Biochemist: How does an antibody grip a site where exposed strand backbone and acidic side chains lie among hydrophobic ones? The target is a cupin domain-containing protein from Bacillota: MYGKGRAFTHCTLQPGCSIGFHLHENESETYYIYSGTGEFNDNGVISTVSAGDVTFTGAGEGHGLKNIGSEPLEFIALILYK

The starting binder is an antibody Fv: VH: EVHLVESGGALVKPGGSLKLSCAASGFTLRIRISSWVRQTPDKRLEWVATILSVGGDTYYPDSVKGQFTISRDNAKNTLYLQMSSLKSEDTAMYYCSINKSIRKYYWGQGTSVTVSS VL: DVLMTQTPLSLPVSLGDQASISCKSSQSHVHSNGKIYVEWYLQKPGQSPKLLVYKTSNLASGVPDRFSGSGSGTDFTLKISRVEAEDLGTYYCFQPSQYSRAFGGGTKLEIK

Computed backbone of the complex, before any changes:
């Protein structure tokens, strides 16, 4: 990551699993969703995410993700420093 | 092959009740954020109800809270709007709007509700 | 509740013109906890609304790049770099927070 970030990771949420709402300090986090369907809380805006969606949470903002479907929710997480 | 069909719109008298339906095919409503949006005769859009995918948490603007109820029948893949105590200001075209993804919504063609003496 | 005010109400253009539509929120934050982000919708005559822009500046699926959204705080803008005939209709901004969902009043884009 050339000291510019700390994660570029394939992530899987099994059905019924979630990433709780949390804030990012001095960093950003991007999710690229490549399969499955989830419920995404983007700093108070609740939406459905599915394949091809890209989310971006900046420093000082928060987000959460739930897999409420019956298939795994697969995504790439990228964390970059401010 | 994705279709949303609203139905149940009618002419009703003030104080009346009506139940609107939005039948979905080609995708599953259970896992999607679903909403009703109305368009009044002056072409203003108003959001009137949302139901979340998990647990079915519901949200309403103050203007219709206690008057409208959104619900979903997962077995029938159908979204509903139960309306009561209807007033002339509830006259509108009612659309269902289903969140396919953060980048795309499905919309029906609308069903017309007229509240008139 | 957060109110969304659009200007102008009517925007007459010639094809090929640049168009700019403004949306202003009554507050900088929703329900004291979240920044305002807007969506933009186009409703063509006889059709239901279609999403153009989400989270202020991101194009929805299939939306051509002559559309752009921008803004922060209370002030938000949709621009069309070169208006085409298929762009005519009524544009609405929308604040999508679960605490205060609200549409702007609409801007009719029409031929001079």

Structural biologist: It must replace the water around those polar groups while covering the greasy ones. Every structure and outcome here comes from computation, not from an assay. H: and L: mark the binder's heavy and light chains, each numbered sequentially; unprefixed residues are the target's.

Biochemist: Judge L:arginine 101 to threonine: does binding drop?

Structural biologist: No, predicted binding holds steady. This CDR-L3 arginine only grazes Ile46, and threonine makes no lasting contact, so there seems little to lose. The starting design remains the incumbent.

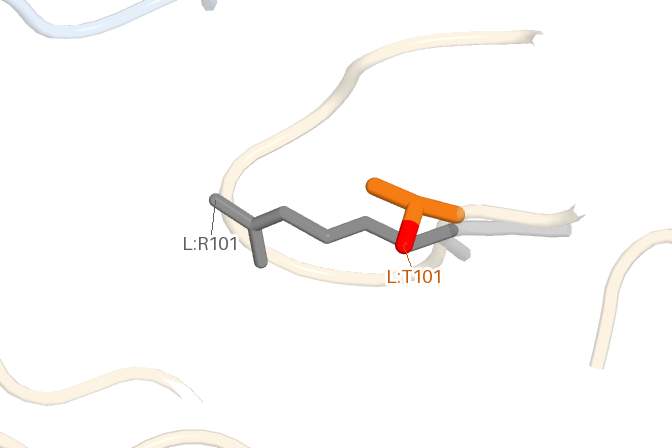
L:arginine 101 to threonine, old binder overlaid on the new pose, with the old side chain gray, the new orange and no target residue near enough to appear in blue. Throughout, dashed lines are the polar contacts of just the one model drawn; the discussion ignores those that don't recur across predictions.

Biochemist: How does H:lysine 100 to tyrosine affect the bound state?

Structural biologist: Its modelled stability is about the same, so the incumbent stays. Either residue at this CDR-H3 position merely brushes Thr48 and Ser50.

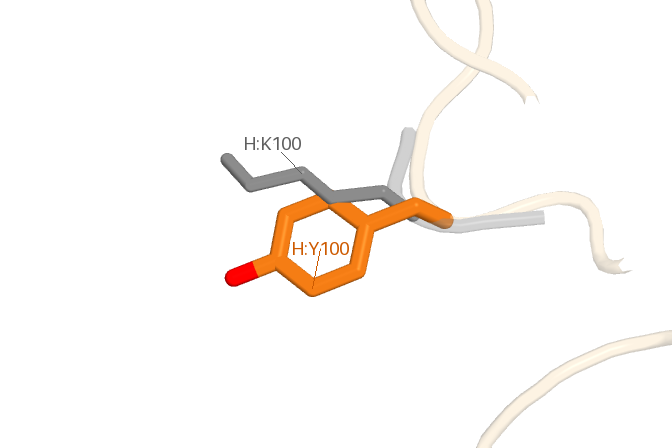
H:lysine 100 to tyrosine, with no target residue close enough to draw.

Biochemist: Is a variant combining H:valine 54 to alanine, H:asparagine 99 to glutamine and H:lysine 100 to tyrosine worth synthesizing for tighter binding?

Structural biologist: Likely so: predicted binding improves, and it becomes the incumbent. In CDR-H3, H:Gln99 keeps asparagine's hydrogen bonds with Thr48 and also lies against Ser47, perhaps thanks to its extra methylene. The H:Tyr100 backbone bonds to Ser50, while H:Ala54 in CDR-H2 eases off Ile68. The tyrosine made no clear difference alone, but no single mutation can take the credit.

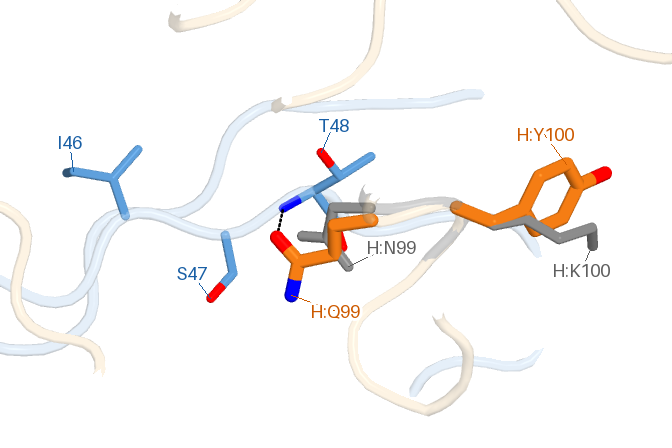
H:asparagine 99 to glutamine and H:lysine 100 to tyrosine, with Ile46, Ser47 and Thr48.

Biochemist: Does L:glycine 34 to methionine disrupt association?

Structural biologist: No, it is predicted to promote association, and it carries forward. Glycine in this CDR-L1 position skims Asn43; methionine skims Gly44 too. Neighbouring L:Lys35 now rests against Glu61, so the benefit may come indirectly, through loop shape.

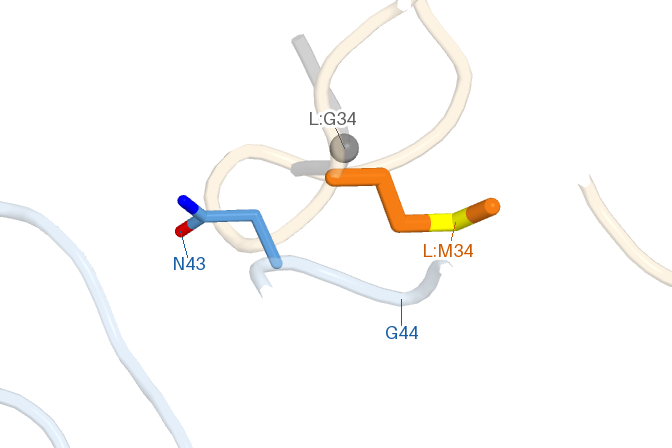
L:glycine 34 to methionine, beside Asn43 and Gly44.

Biochemist: Could H:isoleucine 31 to leucine, H:glutamine 99 to tyrosine and H:tyrosine 100 to asparagine together boost binding?

Structural biologist: No, expected binding falls sharply. H:Tyr99 still meets Ser47 but loses glutamine's hydrogen bonds with Thr48, and H:Asn100 lets go of Ser50. In CDR-H1, H:Leu31 leaves Thr37 and gains a backbone bond to Thr48, while H:Ile33 loses one. A bulky ring may fit poorly against this strand, though the effects are entangled.

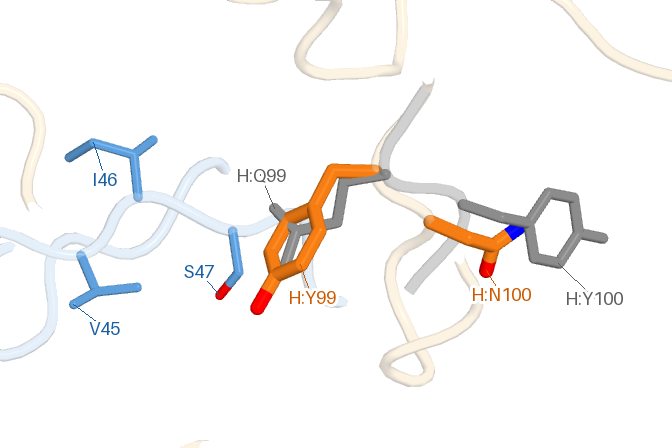
H:glutamine 99 to tyrosine and H:tyrosine 100 to asparagine, old binder overlaid on the new pose, with Val45, Ile46 and Ser47.

Biochemist: What happens with H:isoleucine 31 to valine, L:asparagine 33 to isoleucine and L:tyrosine 37 to phenylalanine?

Structural biologist: Predicted binding gets weaker. H:Val31 preserves the packing against Thr37 and Ile68. In CDR-L1, L:Ile33 loses asparagine's faint contacts, L:Phe37 loses the hydrogen bonds to Asp42 and Asn43, and the L:Lys35 salt bridge to Glu61 disappears. That suggests a light-chain problem without proving it.

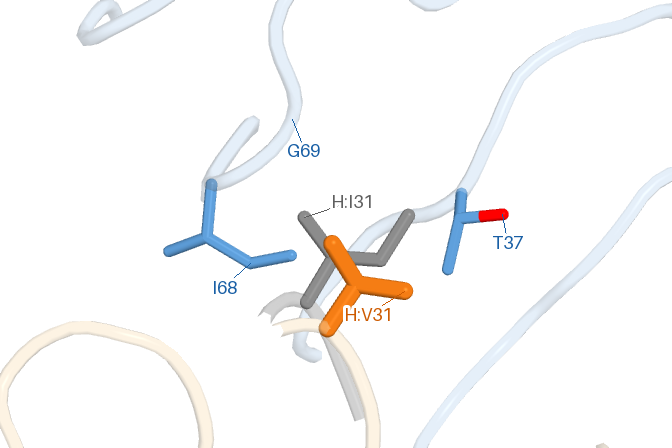
H:isoleucine 31 to valine, with Thr37, Ile68 and Gly69.

Biochemist: Judge H:glutamine 99 to leucine, H:isoleucine 102 to arginine and L:serine 97 to threonine together: does binding drop?

Structural biologist: Yes, steeply, in the prediction. H:Leu99 loses the Thr48 hydrogen bonds. H:Arg102, also in CDR-H3, reaches Ser47 and the Val54 backbone but gives up isoleucine's backbone bonds to Thr48 and Asp53. L:Thr97 in CDR-L3 settles against Gly44. Losing the hold on Thr48 is a plausible cause, whichever mutation is responsible.

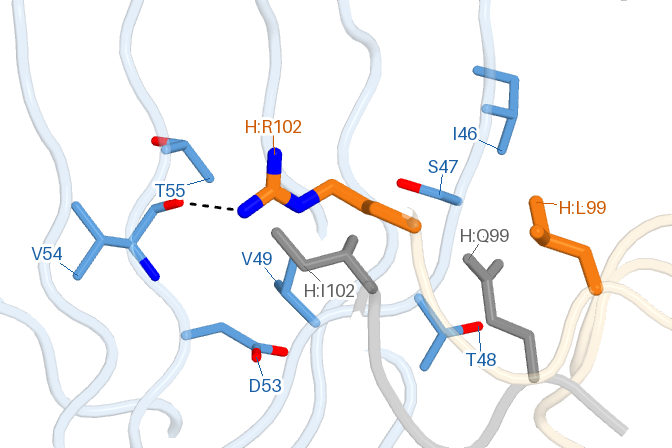
H:isoleucine 102 to arginine and H:glutamine 99 to leucine, with target residues including Ser47, Thr48, Asp53 and Val54.

Biochemist: How would you characterise the impact of L:tyrosine 37 to phenylalanine alone?

Structural biologist: The modelled bound state is destabilised. The incumbent's tyrosine hydrogen-bonds to Asp42 and Asn43 and lies against Asp42 and Val45; phenylalanine only leans on Asn43. Since just the hydroxyl is removed, this polar patch appears to need it.

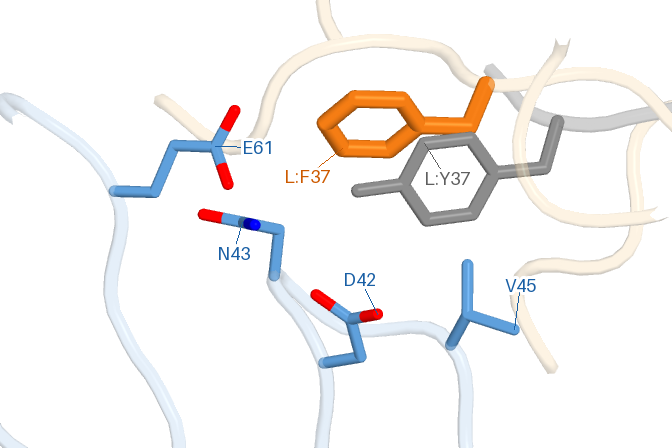
L:tyrosine 37 to phenylalanine, with Asp42, Asn43, Val45 and Glu61.

Biochemist: Is L:tyrosine 37 to lysine worth making, given the nearby acids?

Structural biologist: No, it is predicted to bind far worse. Lysine forfeits tyrosine's bonds and packing and hardly reaches Glu61, while L:Lys35 loses its salt bridge there. Positive charge apparently cannot replace a ring holding a hydroxyl in position.

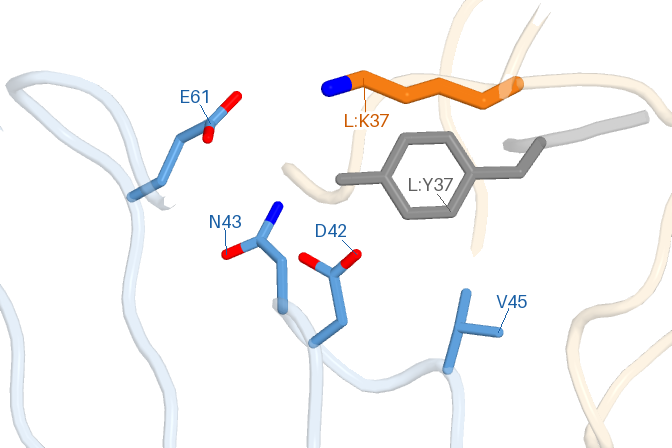
L:tyrosine 37 to lysine, with Asp42, Asn43, Val45 and Glu61.

Biochemist: Do H:arginine 30 to lysine, H:isoleucine 33 to threonine and L:asparagine 33 to aspartate together disrupt association?

Structural biologist: Yes, computed association suffers badly. In CDR-H1, H:Lys30 loses arginine's hydrogen bond to the Ile68 backbone. The smaller, more polar H:Thr33 surrenders packing against Ile46 and Ser47, plus a backbone bond to Thr48. L:Asp33 has no stable contact. Any of these could contribute.

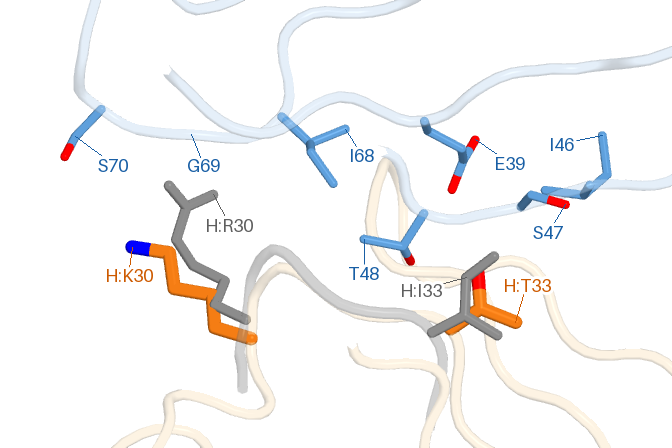
H:isoleucine 33 to threonine and H:arginine 30 to lysine, with target residues including Ile46, Ser47, Thr48 and Ile68.

Biochemist: Could H:isoleucine 102 to leucine boost binding?

Structural biologist: Yes, it is expected to, and this variant becomes the incumbent. Leucine keeps the backbone bonds to Thr48 and Asp53, still rests against Asp53, and adds contact with Val49. Moving the branch outward probably lets it reach that hydrophobic side chain without disturbing the backbone.

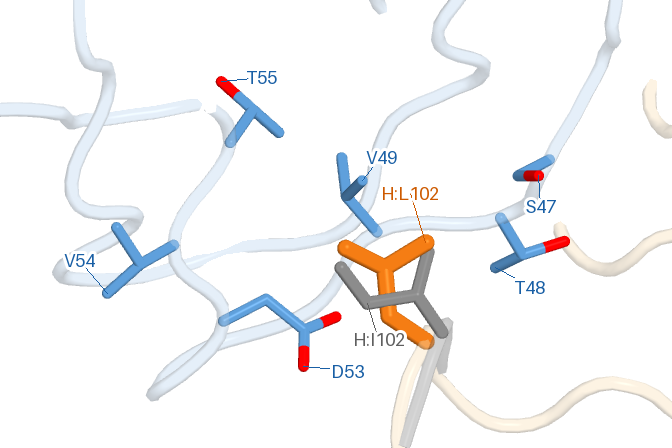
H:isoleucine 102 to leucine, with target residues including Thr48, Val49 and Asp53.

Biochemist: What happens if we go with L:asparagine 33 to glycine?

Structural biologist: Predicted binding weakens. Asparagine only brushes Phe21, Leu23, Asn43 and Gly44, and glycine loses even that. L:Lys35 also parts from Glu61, and L:Tyr37 stops packing against Asp42, so glycine may loosen the loop that positions them.

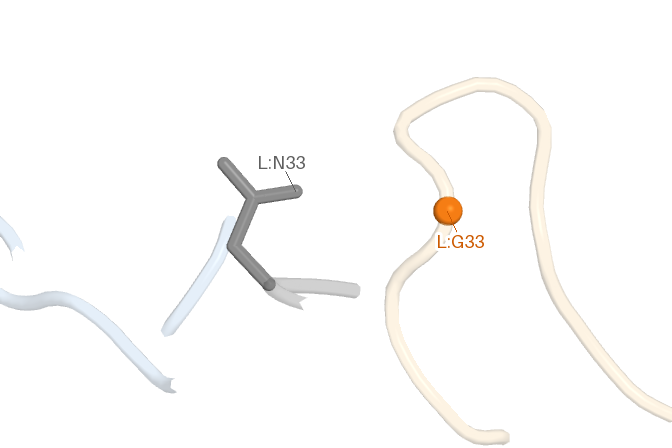
L:asparagine 33 to glycine, old binder overlaid on the new pose, with no target residue close enough to draw.

Biochemist: Judge H:leucine 52 to proline: does binding drop?

Structural biologist: Yes, the predicted drop is large. This CDR-H2 leucine covers Ile46, whereas proline just grazes Glu39. Losing that hydrophobic pairing is the likely cost, though proline may also strain the backbone.

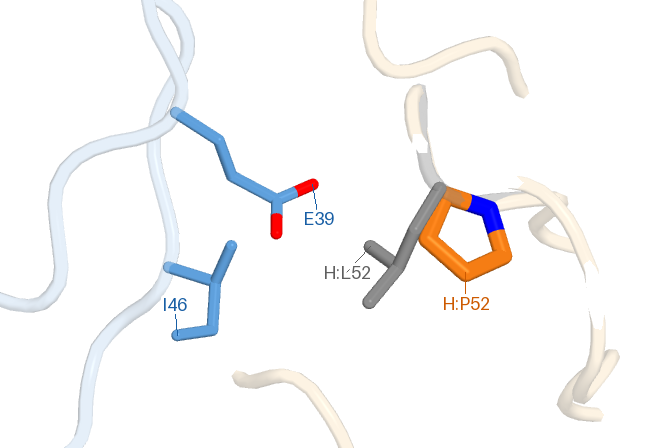
H:leucine 52 to proline, with Glu39 and Ile46.

Biochemist: What does H:serine 101 to threonine do to the bound state?

Structural biologist: It is destabilised in the model. Serine in this CDR-H3 position lightly touches Thr48, Ser50 and Asp53; threonine presses against Ser50. H:Arg32 switches its hydrogen bond from Thr37 to Ser50, and the H:Gln99 backbone loses its bond to Thr48. The added methyl seems to unsettle its neighbours.

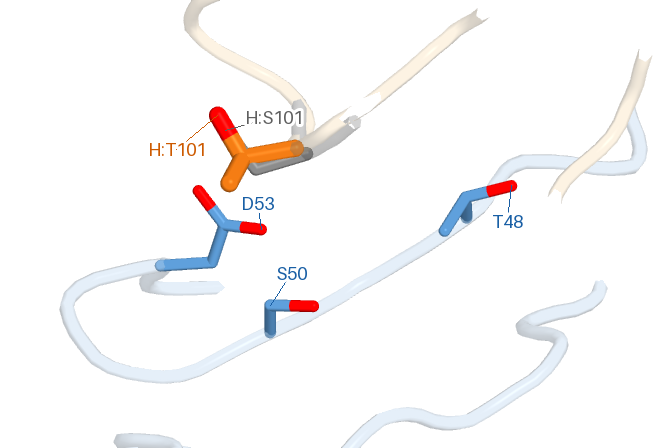
H:serine 101 to threonine, with Thr48, Ser50 and Asp53.

Biochemist: Is H:arginine 32 to glycine worth synthesizing?

Structural biologist: No, expected binding is much worse. This CDR-H1 arginine hydrogen-bonds to Thr37 and lies against Thr48, which glycine scarcely reaches. Backbone bonds from H:Ile33 to Thr48 and H:Ser53 to Glu39 also vanish, suggesting that the arginine supports the surrounding loops.

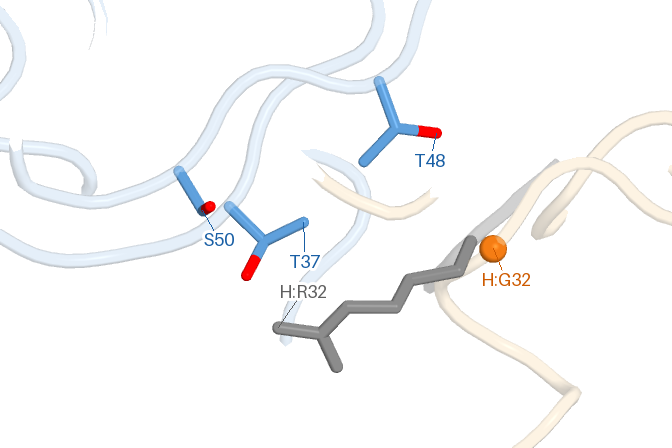
H:arginine 32 to glycine, with Thr37, Thr48 and Ser50.

Biochemist: Which design comes out best overall?

Structural biologist: The one carrying H:Ala54, H:Gln99, H:Tyr100, H:Leu102 and L:Met34. Its interface is confidently modelled, and it is predicted to bind far better than the start: VH: EVHLVESGGALVKPGGSLKLSCAASGFTLRIRISSWVRQTPDKRLEWVATILSAGGDTYYPDSVKGQFTISRDNAKNTLYLQMSSLKSEDTAMYYCSIQYSLRKYYWGQGTSVTVSS VL: DVLMTQTPLSLPVSLGDQASISCKSSQSHVHSNMKIYVEWYLQKPGQSPKLLVYKTSNLASGVPDRFSGSGSGTDFTLKISRVEAEDLGTYYCFQPSQYSRAFGGGTKLEIK

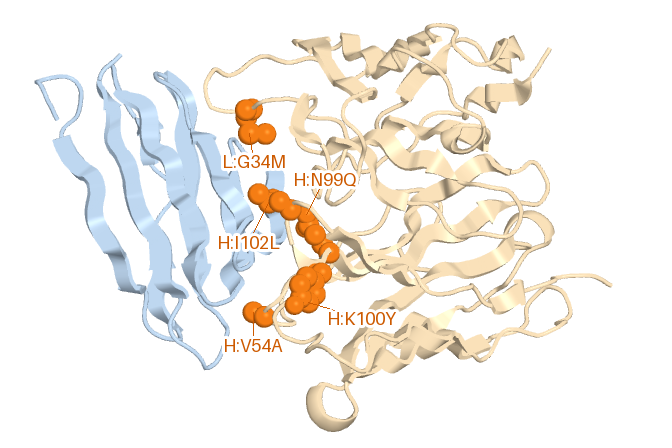
The whole final complex, target pale blue and binder pale orange, with side chains that differ from the start as orange spheres.

Biochemist: So what does this target want from a binder?

Structural biologist: The predictions favor hydrogen bonds to the strand at Thr48, supplied by H:Gln99 and the backbones of H:Ile33 and H:Leu102. Around them they favor aliphatic side chains: H:Ile33 and H:Leu52 on Ile46, and H:Leu102 on Val49. Polar partners complete the site, with H:Arg32 at Thr37, the L:Tyr37 hydroxyl at Asp42 and Asn43, and salt bridges from H:Arg103 to Asp53, L:Lys55 to Asp42 and L:Lys35 to Glu61.

They disfavor glycine in place of H:Arg32 or L:Asn33, proline for H:Leu52, threonine for H:Ser101, and phenylalanine or lysine for L:Tyr37. Combinations that sacrifice hydrogen bonds to Thr48 also fare poorly, even when they gain contacts elsewhere.